Mutations in a minibinder against uroporphyrin-III C-methyltransferase

The starting design is an 80-residue minibinder that sits against bacterial uroporphyrin-III C-methyltransferase through its loops, its second strand and two helices. All structures and changes in binding described here come from computation, and none has been measured.

Target: MGIHLKRAYDPPSSGDGIRILVDRIWPRGVTKEQAAFDFWAKDLAPSAELRKWFGHAPQRWEEFQRLYRIELEQHEAELDDLRKQAAAQRVTLVFGAKDRKHNQAVVLKQVIENQT

Starting design: QSNRILPFRYGDYVIIYGPDEEIGPYIYGVIPAEYFDPSQYPYYEEEYEEYEEEILEELEDLTEEEWEDLAEEAEEEYAQ

Here is the predicted structure of the unmutated complex.
Amino acid sequence: MGIHLKRAYDPPSSGDGIRILVDRIWPRGVTKEQAAFDFWAKDLAPSAELRKWFGHAPQRWEEFQRLYRIELEQHEAELDDLRKQAAAQRVTLVFGAKDRKHNQAVVLKQVIENQT
Amino acid sequence: QSNRILPFRYGDYVIIYGPDEEIGPYIYGVIPAEYFDPSQYPYYEEEYEEYEEEILEELEDLTEEEWEDLAEEAEEEYAQ
């Protein structure tokens, strides 16, 4: 049980549980069958403007987290549903970014697990 | 059942998209039109007009930056 993270281009496994894509753009070159996502949570991804501003720049990581948490305040009902799912079974948030440590899924996991 | 990925002409590009009633259309890939090979993307004889409207709406929902990223990546892939 709990929230786990996996890059979209890593192979799915039976141990992933519920797989949720948390990107606005689908992973290139991956069919629905190959991806095995249970849900595509487009609305939980950062806004296009925030993503553009961040540009995967590590020096902007702290401010990105703050701003993204503000955006997520608009989605508390969806976040509460995810918290219930993660309490009942394994949830894997899937992200496309190459940087496994500085991406939106990392922040989303913290928000679901911490008190938001 | 096939992978259900279909071509859609969008300006100077061909969008390869997956229609799906549960998750909506998703962009599998983008190909500059001059490099598109239709023999690699079988065209199924089902009613695709409904899906074409949905993928067009998805493309129109993209920000300019999101679209530019997809198009630039396609140009880079096929410039090799």

The binder's Ile23 and Tyr26 lie against target Trp26 and Lys32, and Tyr26 also reaches target Trp40. Binder Tyr28 pairs backbone to backbone with target Gly29, and binder Leu70 rests on target Ile25. Salt bridges join the binder's acidic residues to the target's basic ones: Asp20 to Lys32, Glu58 to Arg24 and Lys42, and Glu77 to Arg28. Every mutation is in the binder, and each variant is compared with its parent, the best design up to that point.

1. Glutamine in place of Ile23 gives a poorer predicted binder. This loop isoleucine lies against target Trp26 and Lys32, and the variant has no reliable pose. A polar amide probably suits the tryptophan ring and the lysine's hydrocarbon stem less well.

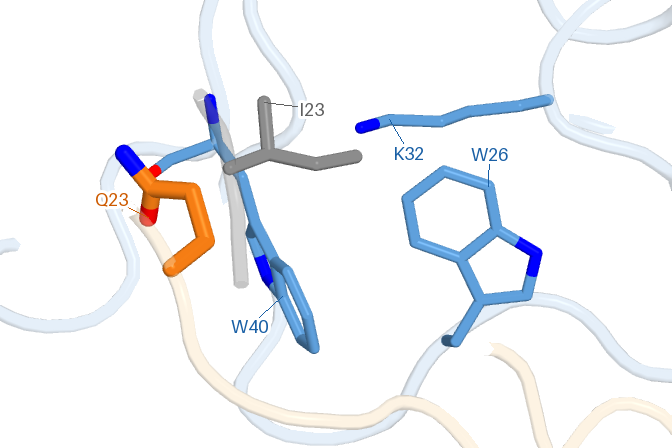
Glutamine (orange) in place of Ile23 (gray), with target Trp26, Lys32 and Trp40 in blue. These views use one predicted model apiece and draw its polar contacts as dashes; the text goes by what most predictions agree on, which may be fewer bonds.

2. Threonine in place of Asp61, glutamate in place of Asp69 and tyrosine in place of Leu70 are together computed to be strongly unfavorable. In the parent's helices, Asp61 grazes target Arg24, Asp69 has no steady partner and Leu70 rests on target Ile25. The variant cannot be placed with confidence, and no one mutation can be blamed.

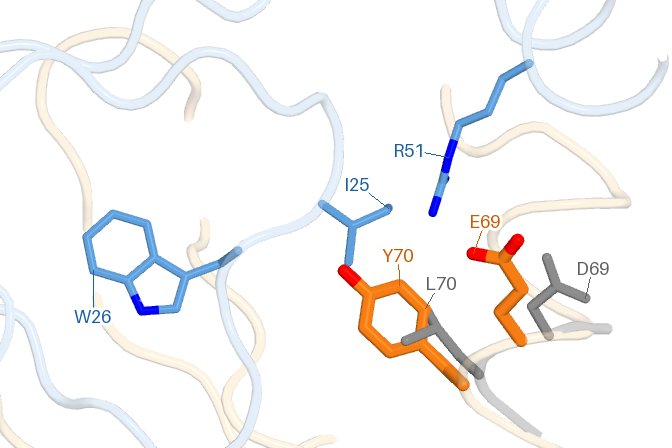
Glutamate in place of Asp69 and tyrosine in place of Leu70, laid onto the parent's pose beside target Ile25, Trp26 and Arg51.

3. With glutamine in place of Asp20, phenylalanine in place of Ile27 and tryptophan in place of Glu66, the variant is a far poorer predicted binder. It gives up the charge that pairs with target Lys32 and adds bulk where the parent brushes target Trp26 and meets Ala48. Either effect could explain its uncertain pose.

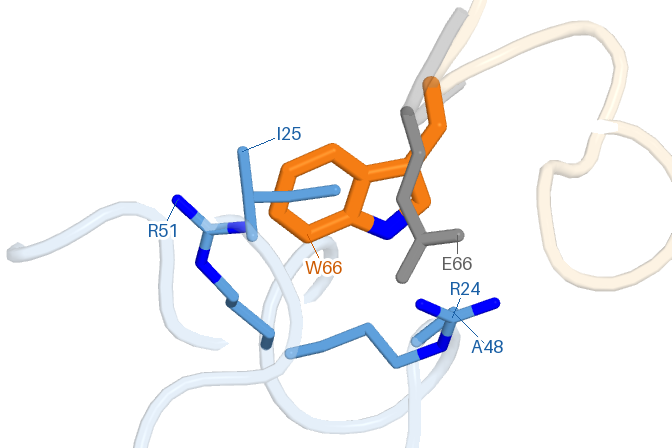
Tryptophan in place of Glu66, laid onto the parent's pose near target Arg24, Ile25, Ala48 and Arg51.

4. Phenylalanine in place of Pro25 is computed to be highly unfavorable. The proline only skims target Trp40, yet no dependable pose remains after the mutation. Its rigid ring may shape the loop between binder Ile23 and Tyr26.

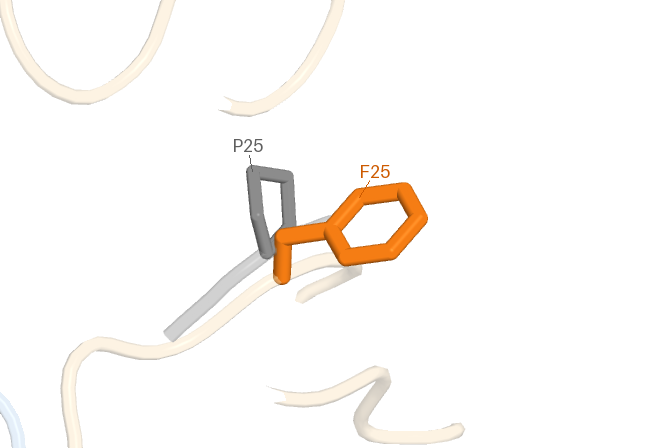
Phenylalanine in place of Pro25, laid onto the parent's pose.

5. Aspartate in place of Glu54 makes a much poorer predicted binder. This first-helix glutamate has no steady target contact in the parent, and aspartate keeps its charge on a shorter chain. The variant's placement is uncertain, and the contacts do not explain the result.

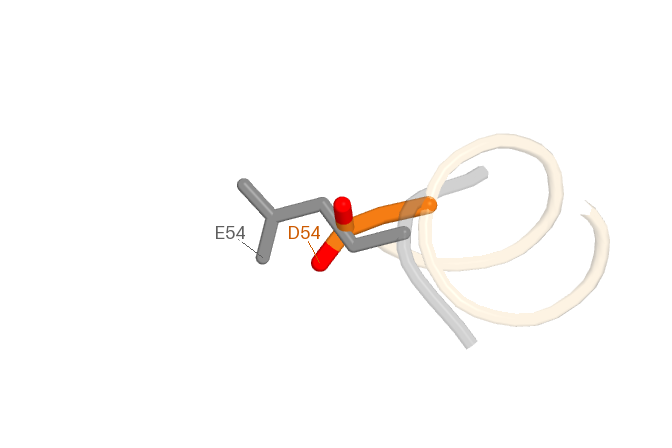
Aspartate in place of Glu54, laid onto the parent's pose.

6. Lysine in place of Glu22, leucine in place of Tyr26 and methionine in place of Ile27 yield a far poorer predicted binder. The parent's tyrosine touches target Trp26, Thr31, Lys32 and Trp40 and hydrogen-bonds to the Lys32 backbone, while the other two residues make only glancing contact. No convincing pose emerges. Losing the ring is a plausible cause, as is a new positive charge near target Lys32.

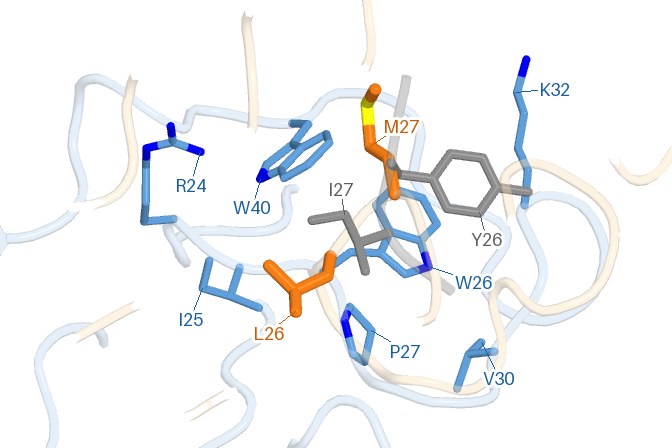
Leucine in place of Tyr26 and methionine in place of Ile27, laid onto the parent's pose by target Trp26, Lys32 and Trp40.

7. Valine in place of Gly18, threonine in place of Asp61 and tyrosine in place of Leu70 give a better predicted binder, which becomes the parent. Where Asp61 grazed target Arg24, Thr61 makes a backbone hydrogen bond to target Arg51. Tyr70 keeps leucine's contact with target Ile25 and extends to Arg28. Elsewhere, binder Ile23 gains target Phe37, while binder Tyr26 loses its hydrogen bond. Val18, in the first strand, has no steady target contact, but its branched side chain may stabilize that strand. Variant 2 shares the other two mutations, so their effect appears to depend on what accompanies them.

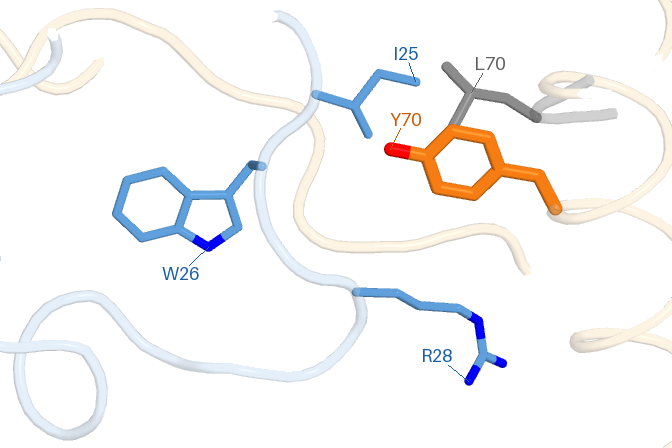
Tyrosine in place of Leu70, with target Ile25, Trp26 and Arg28.

8. Lysine in place of Ile23, valine in place of Pro25 and tyrosine in place of Glu73 are computed to be very unfavorable. The parent's Ile23 sits among target Trp26, Lys32, Phe37, Phe39 and Trp40, a largely aromatic patch probably ill suited to a positive charge. The loop proline and an acid that pairs with target Arg28 also go, so the lack of a reliable pose has several possible causes.

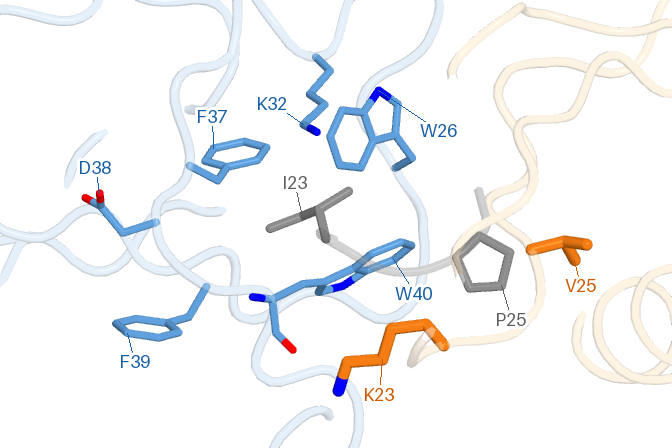
Lysine in place of Ile23 and valine in place of Pro25, laid onto the parent's pose by target Trp26, Lys32, Phe37 and Trp40.

9. Glutamine in place of Tyr28 is computed to be unfavorable. This strand position keeps its backbone pairing with target Gly29 and its contact with Thr31, but loses a further hydrogen bond to Gly29 and the packing against Gly29 and Val30. Farther off, binder Thr61 loses its bond to target Arg51 and binder Leu62 leaves target Ile25, which may contribute.

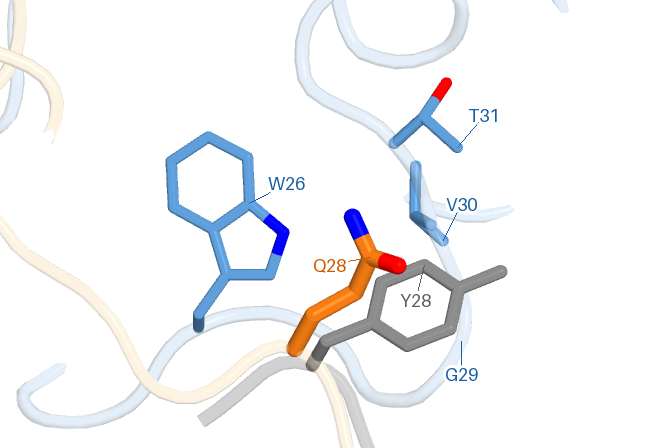
Glutamine in place of Tyr28, with target Trp26, Gly29, Val30 and Thr31.

10. Phenylalanine in place of Ile23 makes a better predicted binder and is carried forward. The ring keeps isoleucine's contacts with target Trp26, Lys32, Phe37, Phe39 and Trp40 and adds Asp38, while binder Glu22 settles against target Lys32. The larger aromatic side chain seems to fill this patch more completely.

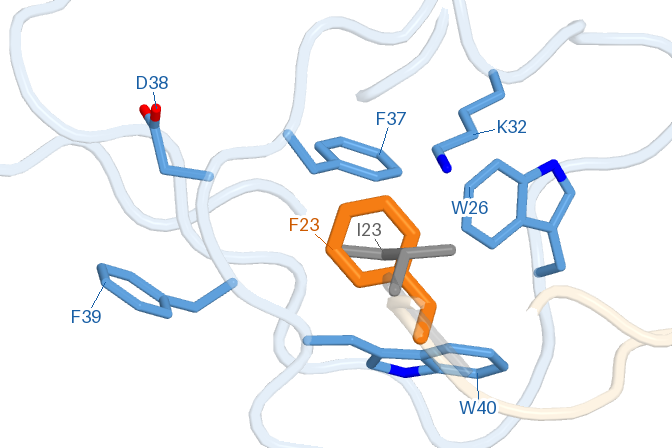
Phenylalanine in place of Ile23, among target Trp26, Lys32, Phe37, Asp38, Phe39 and Trp40.

11. With asparagine in place of Tyr26, phenylalanine in place of Ile27 and glutamine in place of Asp69, the variant is a much poorer predicted binder. The parent's Tyr26 lies against target Trp26 and Trp40, whereas the other two residues hardly reach the target. As in variant 6, removing the tyrosine coincides with an uncertain pose, though neither variant isolates it.

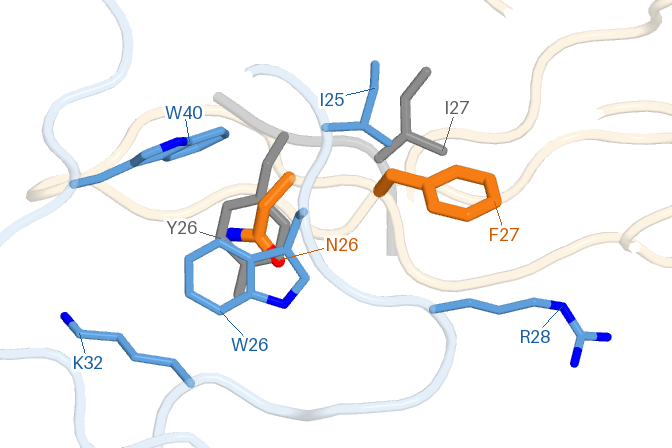
Asparagine in place of Tyr26 and phenylalanine in place of Ile27, near target Trp26, Lys32 and Trp40.

12. Glutamine in place of Glu58 leaves predicted binding about the same, and the parent stays. In this parent the glutamate only grazes target Lys42, and glutamine lightly touches target Arg24, Ile25, Trp40 and Lys42. The charge at this first-helix position appears dispensable.

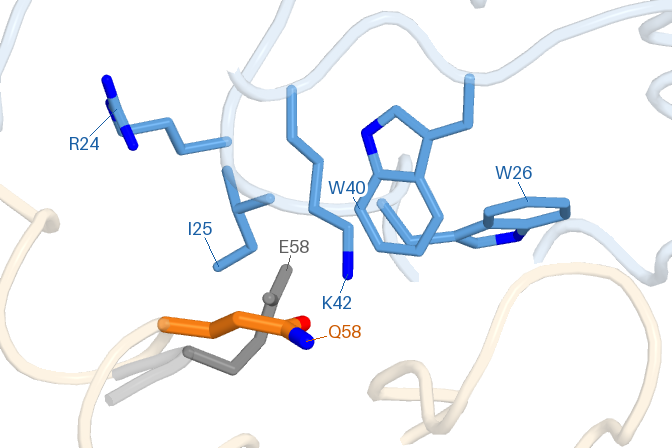
Glutamine in place of Glu58, with the parent laid onto the new pose near target Arg24, Ile25, Trp40 and Lys42.

13. Isoleucine in place of Phe23, aspartate in place of Thr61 and leucine in place of Trp67 are computed to be strongly unfavorable. Binder position 23 loses target Asp38 and Phe39. Asp61 keeps the backbone bond to target Arg51 and gains a salt bridge with Arg24, while binder position 67 has no steady target contact either way. Reduced packing on the aromatic patch may be responsible, but losing the tryptophan could also disturb the binder's own fold.

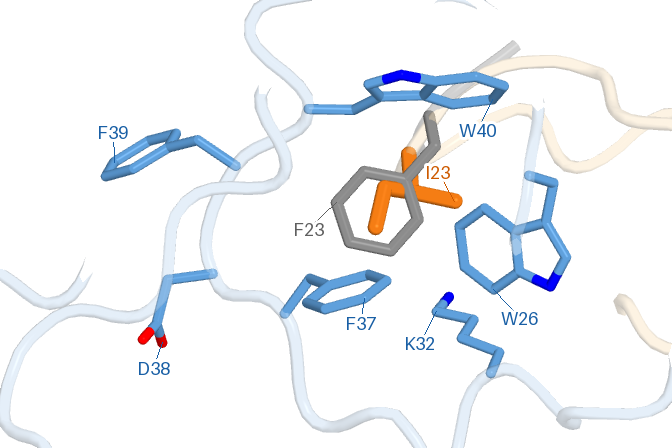
Isoleucine in place of Phe23, with target Trp26, Phe37, Asp38, Phe39 and Trp40.

14. Aspartate in place of Glu65 is computed to be roughly neutral and is not kept. The glutamate, in the second helix, merely brushes target Gly55, and the shorter aspartate has no lasting contact. There seems to be little to lose here.

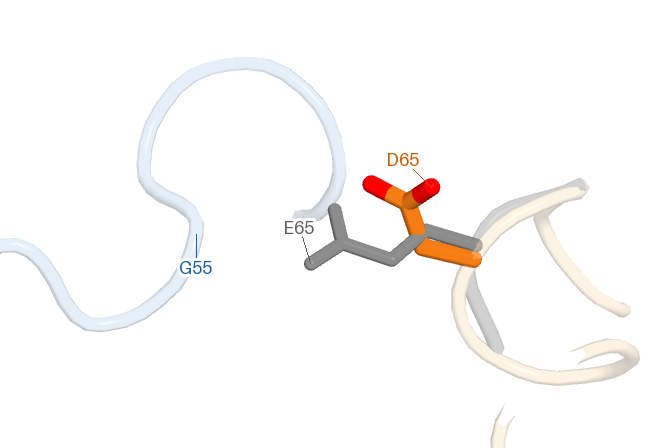
Aspartate in place of Glu65, with target Gly55.

15. Glutamine in place of Glu58, glutamate in place of Asp69 and aspartate in place of Glu73 are computed to be favorable, and all pass into the parent. Their own contacts do not explain the gain: Gln58 skims target Trp40 and Lys42, Glu69 has no steady partner, and Asp73 lacks the former salt bridge to target Arg28. Binder Glu77 now pairs with that arginine and binder Tyr26 regains its hydrogen bond to target Lys32, but both also happen in the neutral variant 12. That comparison suggests a role for the mutations at 69 or 73.

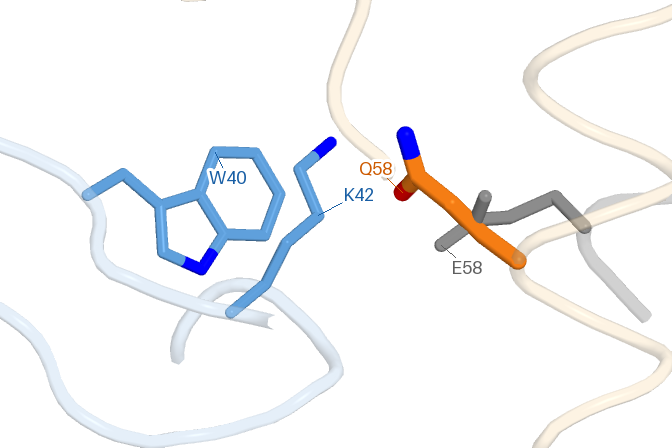
Glutamine in place of Glu58, with target Trp40 and Lys42.

16. Aspartate in place of Tyr28 produces a better predicted binder, the new parent. Tyrosine's hydrogen bonds and packing along target Gly29 to Thr31 disappear, and aspartate makes no steady contact. Meanwhile binder Gln58 and Thr61 come to rest on target Ile25, and binder Glu60 gains a backbone hydrogen bond to target Lys52. Releasing the strand pairing, which glutamine retains in variant 9, may let the first helix sit closer. The added negative charge may also suit this basic surface.

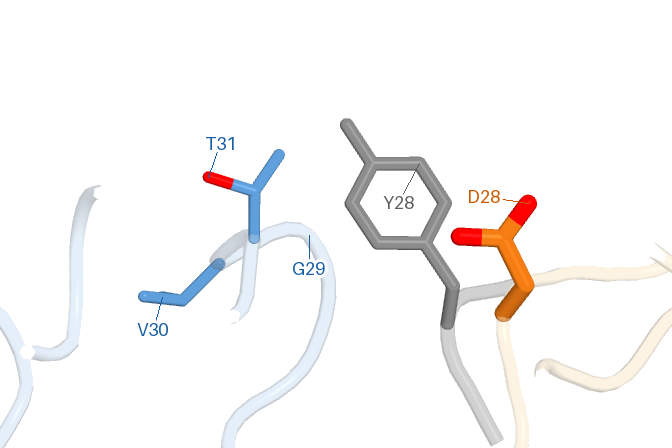
Aspartate in place of Tyr28, with target Gly29, Val30 and Thr31.

17. Isoleucine in place of Phe23 gives a far poorer predicted binder. The parent's ring spans target Trp26, Lys32 and Phe37 through Trp40, and the variant has no trustworthy pose. Earlier designs tolerate isoleucine, so the interface may lean more heavily on this ring once the strand pairing is gone.

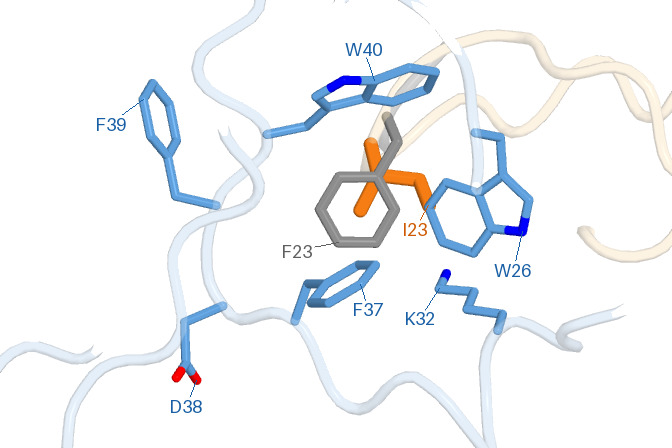
Isoleucine in place of Phe23, beside target Trp26, Lys32, Phe37, Phe39 and Trp40.

The best design overall is variant 16, a far better predicted binder than the start, with a confidently modelled interface. It carries Val18, Phe23, Asp28, Gln58, Thr61, Glu69, Tyr70 and Asp73.

Final design: QSNRILPFRYGDYVIIYVPDEEFGPYIDGVIPAEYFDPSQYPYYEEEYEEYEEEILEQLETLTEEEWEEYAEDAEEEYAQ

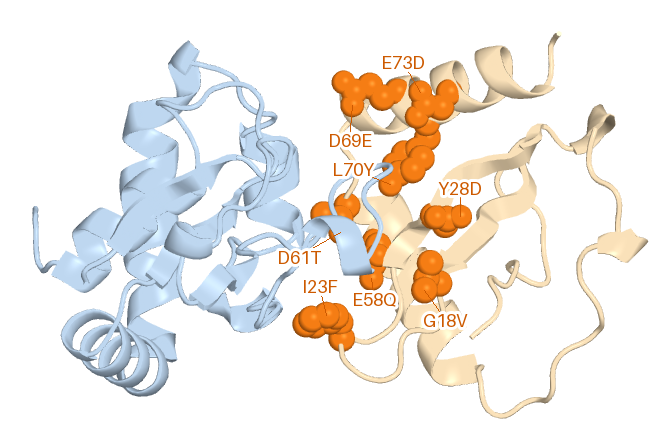
The final complex, with the target in pale blue, the binder in pale orange and side chains that differ from the start as orange spheres.

The predictions favor an aromatic anchor on the target patch formed by Trp26, Phe37, Phe39 and Trp40. Phenylalanine at binder position 23 has the clearest support, and tyrosine at 26 is supported less directly. Nearby, they favor uncharged binder residues Gln58, Thr61 and Leu62 around target Ile25, and binder Tyr70 against target Arg28, although none of these is shown to help alone.

Around this core, the favored design sets acids against the target's basic residues: binder Asp20 and Glu22 with Lys32, Glu54 with Lys42, Glu66 with Arg51, Glu65 and Glu69 with Lys98, and Glu69 and Asp73 with Arg28. At binder position 28, the predictions prefer aspartate to tyrosine despite its lack of steady contact, and disfavor glutamine. They also argue against a smaller or polar residue at 23, replacing Pro25, shortening Glu54 and, more tentatively, removing the ring at 26.